# Reading an antibody interface on TonB, mutation by mutation

An aspartate on a helix of TonB sits at the center of this binding site, with side chains from both antibody chains gathered around it. The target is protein TonB from Enterobacteriaceae, and the binder is an antibody Fv. Every structure and binding change described here is a computational prediction, not an experimental observation.

Target sequence: MMKISRAFLFAGCCLISACTSQMKGVAPEQLVSTPPVYPYYALANHLDGEVKIRFDVGANGKVEKMWILTSEPQHLFDDAVISAVAKWRFESNKPYKGMTKTIRFKLNNAG

Starting design: VH: QVQLVQSGGGVVQPGRSLKLSCLASGYNLLDSIMNWVKQRPGRGLEWIGRIILGDDYTHYNQDFKDRFTISRDKSKNTLYLQMNSLRPEDTAVYYCARKYDYVLRDWGQGTLVTVSS VL: DIQMTQSPSTLSASVGDRVTITCKASENIYNALSWYQQKPGKAPKLLIYGASNLQTGVPSRFSGSGSGTDFTLTISSLQPDDFATYYCGQDYNSLYTFGQGTKVEVK

Binder residues are marked HC (heavy chain) or LC (light chain) and numbered sequentially along each chain shown; unmarked residues belong to the target. The central aspartate, D79, starts out in salt bridges with HC R50 and HC K99. The heavy chain also reaches a strand containing K65 and M66, while the light chain meets Y40 and Y41.

## HC D55V/D56E/K99H

In CDR-H2, HC D55 has no lasting contact, and HC D56 forms a salt bridge with K65. In CDR-H3, HC K99 pairs with D79. The mutant is predicted to bind far better than the start and becomes the running best.

HC V55 nestles against V63, K65, M66 and A86. HC E56 keeps the salt bridge and adds backbone-to-backbone hydrogen bonds with E64 and M66, while HC D31 newly engages S83 and K87. HC H99 touches D79 without a salt bridge. Nonpolar packing and strand pairing probably drive the gain, though no mutation is isolated.

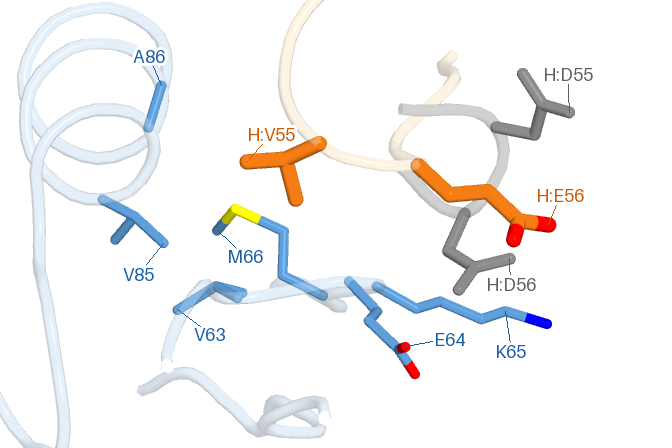
HC D55V/D56E beside target V63 to M66 and A86, with old side chains gray, new ones orange and target residues blue. Dashes in these pictures mark polar contacts in a single prediction; the text counts only contacts that most of the models share.

## HC R50V/V55R

HC R50 pairs with D79, and HC V55 rests on the patch around M66 and A86. This mutant ranks far lower, so the running best stays.

The model cannot place it reliably, leaving no contacts to read. Plausibly, D79 misses its charged partner, or a long, charged arginine fits poorly where valine sat.

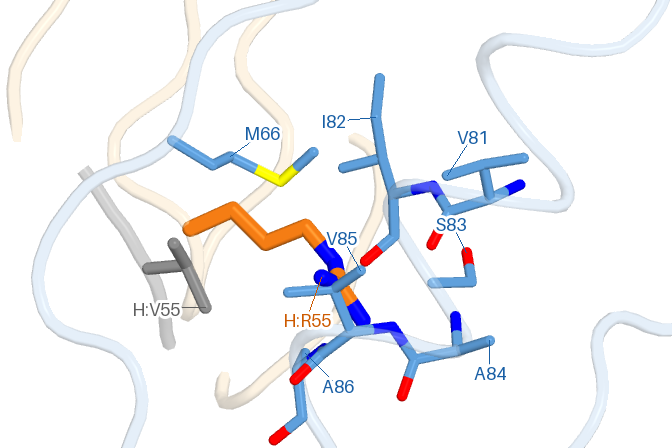
HC V55R near target M66, I82, V85 and A86.

## HC I33H/Y102L and LC G50T

HC I33 lies against D79. HC Y102 covers Y38, P39, Y40, D79 and A80 and hydrogen-bonds to the V37 backbone, while the backbone of LC G50 bonds to Y40. The predicted effect is strongly negative, and the mutations are dropped.

No dependable complex emerges. Losing a broad aromatic face, adding polarity near D79 and crowding Y40 are all possible causes.

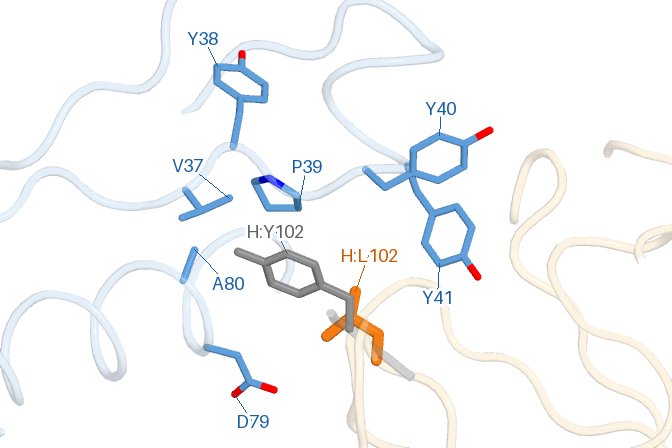
HC Y102L with target V37 to Y41, D79 and A80.

## HC L30F/E56D

HC L30 only grazes A86, whereas HC E56 holds the strand from E64 to M66. The mutant is inferior by the score and is set aside.

HC F30 merely brushes K62 and R89, and HC D56 has no stable contact. Aspartate reaches K65 in the starting design, but next to HC V55 the longer glutamate seems better able to combine a salt bridge with backbone pairing.

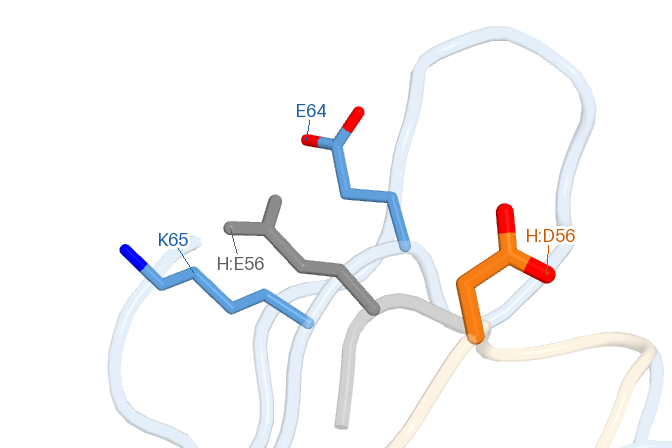
HC E56D beside target E64 and K65.

## HC I33V and LC G50N/Y96M

HC I33 contacts D79, LC Y96 skims the same residue, and LC G50 bonds through its backbone to Y40. Binding is predicted to be much worse, and the running best is unchanged.

Without a trustworthy structure, the cause stays open. This mutant and the earlier one containing LC G50T both alter HC 33 and LC 50, which casts suspicion on each position.

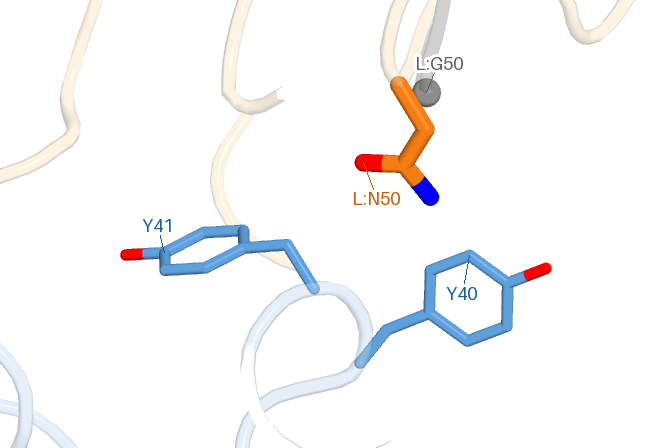
LC G50N next to target Y40 and Y41.

## HC I33L/Y102F

HC I33 rests on D79, and HC Y102 combines ring packing with a hydrogen bond to the V37 backbone. The mutant is superior by the score, and both mutations join the running best.

HC L33 still contacts D79. HC F102 gives up the hydrogen bond and the D79 contact but lies across V37, Y38, P39, Y40 and A80. The ring apparently matters more than the hydroxyl, which must shed water to be buried. Leucine's different branching may also contribute.

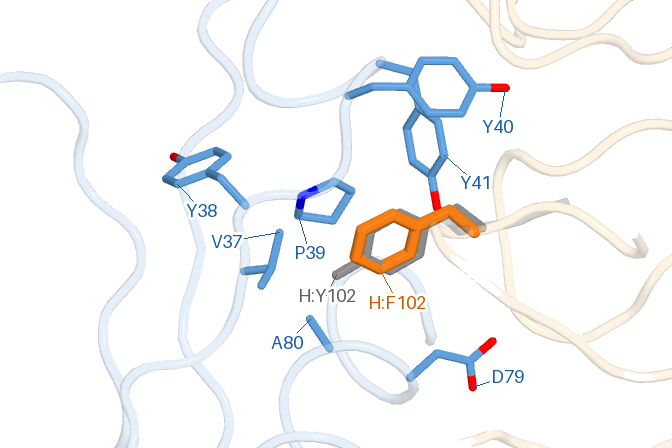
HC Y102F among target V37 to Y41, D79 and A80.

## HC E56D/Y57W/F102W

HC E56 pairs with the strand, HC Y57 contacts M66, I68 and I82, and HC F102 covers the patch around P39. The mutant ranks much lower and is not kept.

Both tryptophans make broad contacts, and HC W57 hydrogen-bonds to the E64 backbone. However, HC D56 again disengages, HC D31 loses its bond to S83, HC L33 leaves D79 and HC V55 leaves V63. The bigger rings may gain their contacts by displacing other parts of the binder.

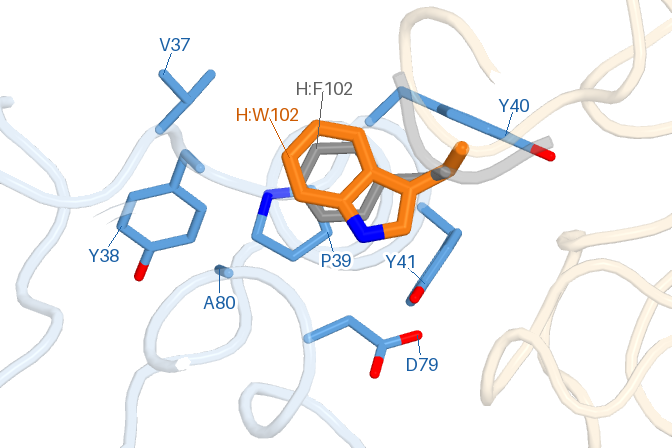
HC F102W with target V37 to Y41, D79 and A80.

## LC Y92V/S94K

In CDR-L3, LC Y92 leans on Y41 and L76, and LC S94 hydrogen-bonds to D79 and the H75 backbone. A large negative effect is predicted, so neither mutation is retained.

LC V92 hardly reaches H75 and L76. LC K94 gains a salt bridge with D78, but LC D91 loses its backbone bond to Y41 and sits close to the like-charged D79. A new ion pair seems unable to repay lost aromatic packing and a disturbed polar network.

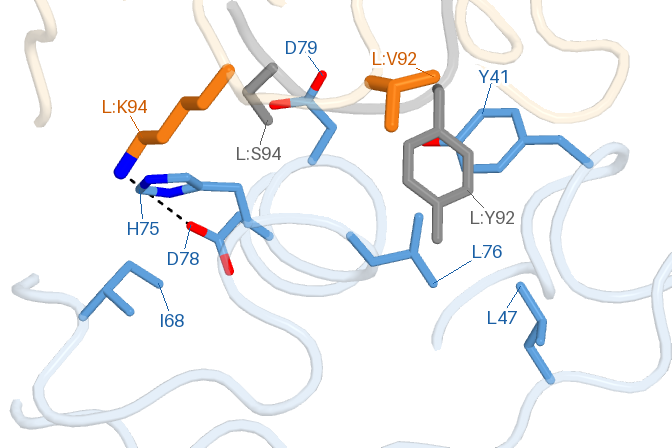
LC Y92V/S94K near target Y41, H75, L76, D78 and D79.

## LC Y30W/L33V

In CDR-L1, LC Y30 contacts N45 and L47, and LC L33 is only marginally in touch with Y40. The mutant ranks about level with the running best, which stays.

LC W30 and LC V33 reproduce the old contacts. The larger ring finds no new partner, suggesting that there is room here but little to gain.

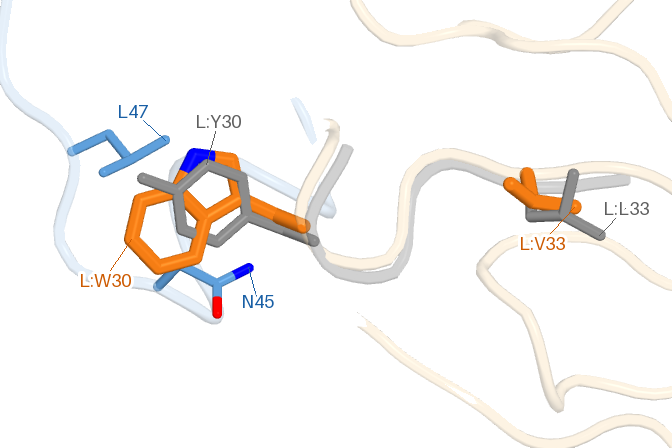
LC Y30W/L33V with target N45 and L47.

## HC L30E and LC N31E

HC L30 grazes A86, while LC N31 rests on Y41 and hydrogen-bonds to N45. Predicted binding is essentially unchanged, and the mutations are not carried forward.

HC E30 gains a salt bridge with R89; LC E31 keeps the N45 bond but leaves Y41. These changes may cancel, or both may be small, as salt bridges exposed to water often are.

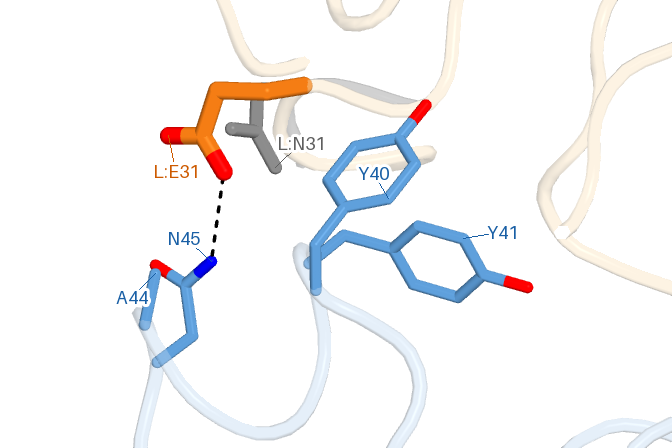
LC N31E near target Y40, Y41 and N45.

## LC N31G/L33Y

LC N31 engages Y41 and N45, and LC L33 just reaches Y40. By the score the mutant is roughly equivalent, and the running best stands.

LC G31 loses the asparagine's contacts and, like LC Y33, only brushes Y40. Neither side chain appears to carry much of the interface, a reminder that a visible hydrogen bond can be dispensable.

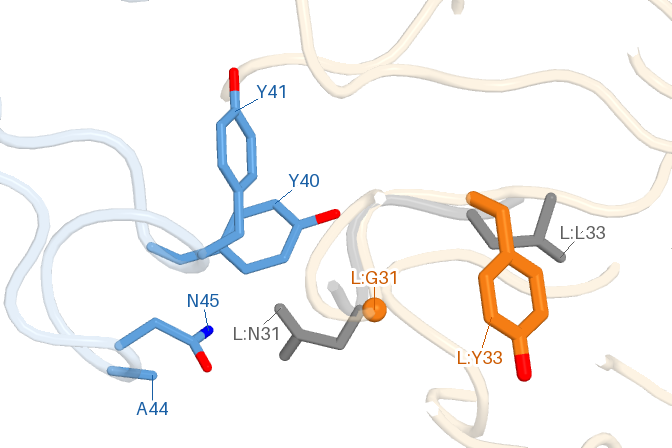
LC N31G/L33Y beside target Y40, Y41 and N45.

## HC L33H/E56F

HC L33 sits against D79, and HC E56 holds the strand through its backbone and its charge. The mutant is predicted to bind far worse and is discarded.

HC H33 adds hydrogen bonds to S83 and the D79 backbone. HC F56 keeps the E64 backbone bond but loses the M66 bond and the K65 salt bridge, and HC F102 slips off V37 and Y38. The weakened strand pairing, a shift caused by histidine, or both probably outweigh the new bonds.

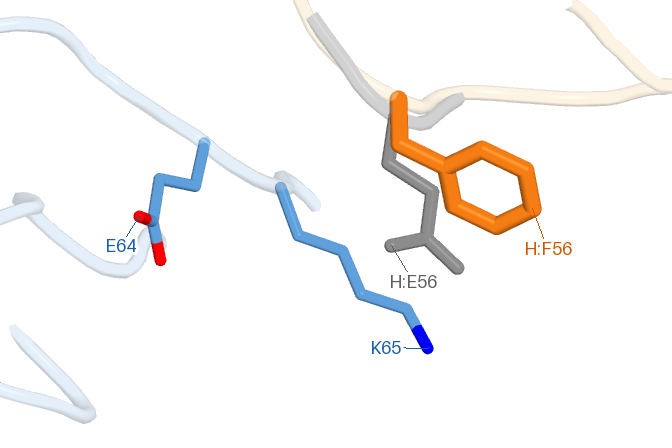
HC E56F next to target E64 and K65.

## HC D31Y/L33I/E56P

HC D31 makes a backbone bond to S83 and a salt bridge with K87. HC L33 touches D79, and HC E56 pairs with the strand. This combination ranks lower, leaving the running best in place.

HC Y31 lies on A86 and K87 and hydrogen-bonds to R89, while HC I33 stays on D79. HC P56 touches E64 and K65 without backbone bonds or a salt bridge. Proline has neither an amide hydrogen nor a charge, making it the likeliest cause.

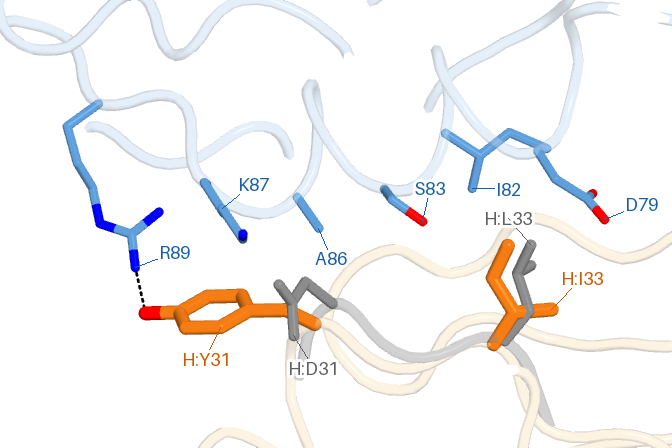
HC D31Y/L33I along target D79, I82, S83, A86, K87 and R89.

## LC L33V/G50P/S94R

LC L33 skims Y40, the LC G50 backbone bonds to Y40, and LC S94 bonds to H75 and D79. The mutant is far inferior by the score and is dropped.

Its placement on the target is uncertain. Since LC L33V is tolerated in an earlier mutant, the likelier problems are a rigid proline replacing glycine and a bulky arginine replacing serine.

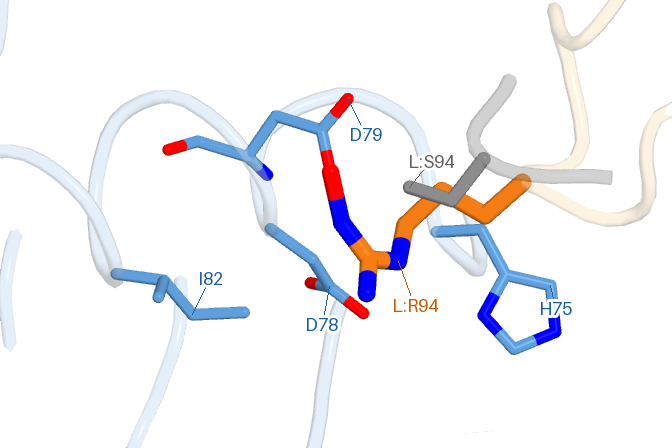
LC S94R near target H75, D78 and D79.

## LC N31V/G50F

LC N31 contacts Y41 and N45, and LC G50 offers its backbone to Y40. The predicted effect is large and negative, so the running best holds.

Both new side chains lie against Y40 and Y41, but the backbone bond disappears and HC F102 loses Y40. LC 31 tolerates other substitutions, while every mutant replacing LC G50 fares badly. A side chain at LC 50 probably prevents a close fit around Y40.

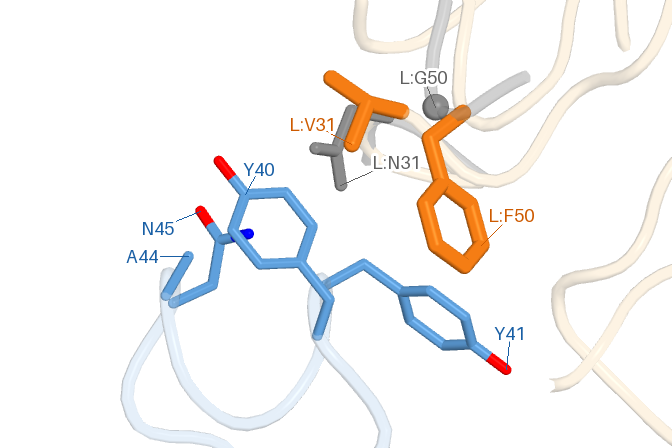
LC N31V/G50F with target Y40, Y41 and N45.

## HC D31Y/H99K

HC D31 bonds to S83 and pairs with K87, and HC H99 rests on D79. The mutant is predicted to bind better and becomes the running best.

HC Y31 keeps the backbone bond to S83 and trades the salt bridge for packing on A86 and K87. HC K99, the starting residue, restores its salt bridge with D79. Nearby, HC L33 gains I82, and HC V55 exchanges A86 for E64. Either mutation could supply the gain. HC D31Y appears earlier in a lower-ranked mutant and HC K99H in a higher-ranked one, so a group's outcome need not apply to each member.

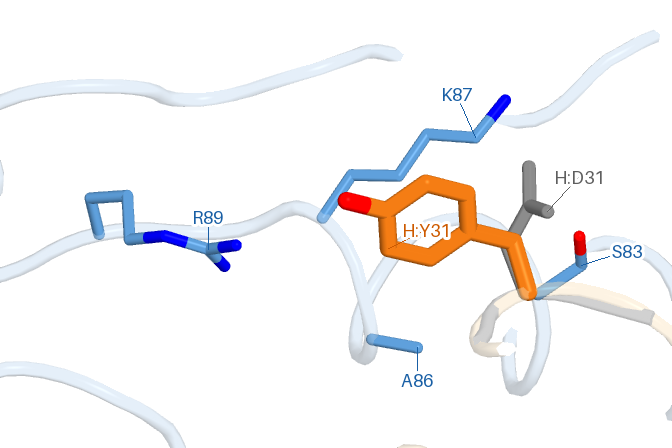
HC D31Y beside target S83, A86, K87 and R89.

## The resulting design and what TonB wants

The overall best carries HC D31Y/I33L/D55V/D56E/Y102F with the original light chain. It ranks far higher than the start, and its interface is modelled with confidence.

Final design: VH: QVQLVQSGGGVVQPGRSLKLSCLASGYNLLYSLMNWVKQRPGRGLEWIGRIILGVEYTHYNQDFKDRFTISRDKSKNTLYLQMNSLRPEDTAVYYCARKYDFVLRDWGQGTLVTVSS VL: DIQMTQSPSTLSASVGDRVTITCKASENIYNALSWYQQKPGKAPKLLIYGASNLQTGVPSRFSGSGSGTDFTLTISSLQPDDFATYYCGQDYNSLYTFGQGTKVEVK

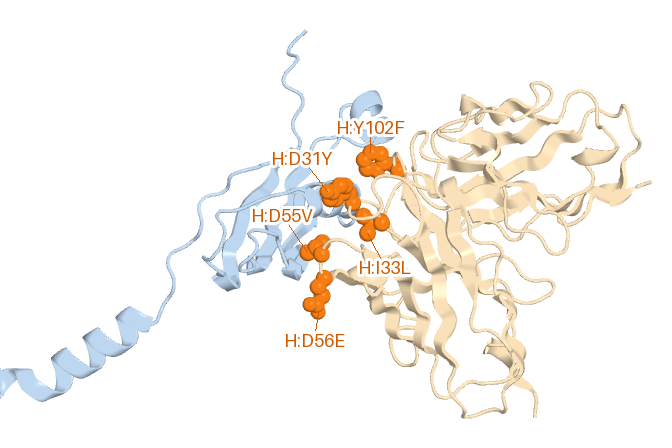
The whole complex, with the target pale blue, the binder pale orange and side chains that differ from the start as orange spheres.

Because the mutations come in groups, preferences at single positions remain inferences. Around D79, the predictions favor positive charge from HC R50 and HC K99, with an aliphatic leucine at HC 33. Along the V63 to M66 strand, they favor a small hydrophobic residue at HC 55 and glutamate at HC 56, which joins backbone pairing to a K65 salt bridge. Aromatic rings suit the other patches: HC F102 over V37 to Y40, HC Y31 on A86 and K87, and LC Y92 against Y41 and L76.

The changes tried at HC 30 and at LC 30, 31 and 33 bring no evident predicted gain. The predictions argue against replacing LC G50 or HC E56, putting histidine at HC 33 or long positive side chains at HC 55 or LC 94, and enlarging the central rings at the expense of neighboring contacts.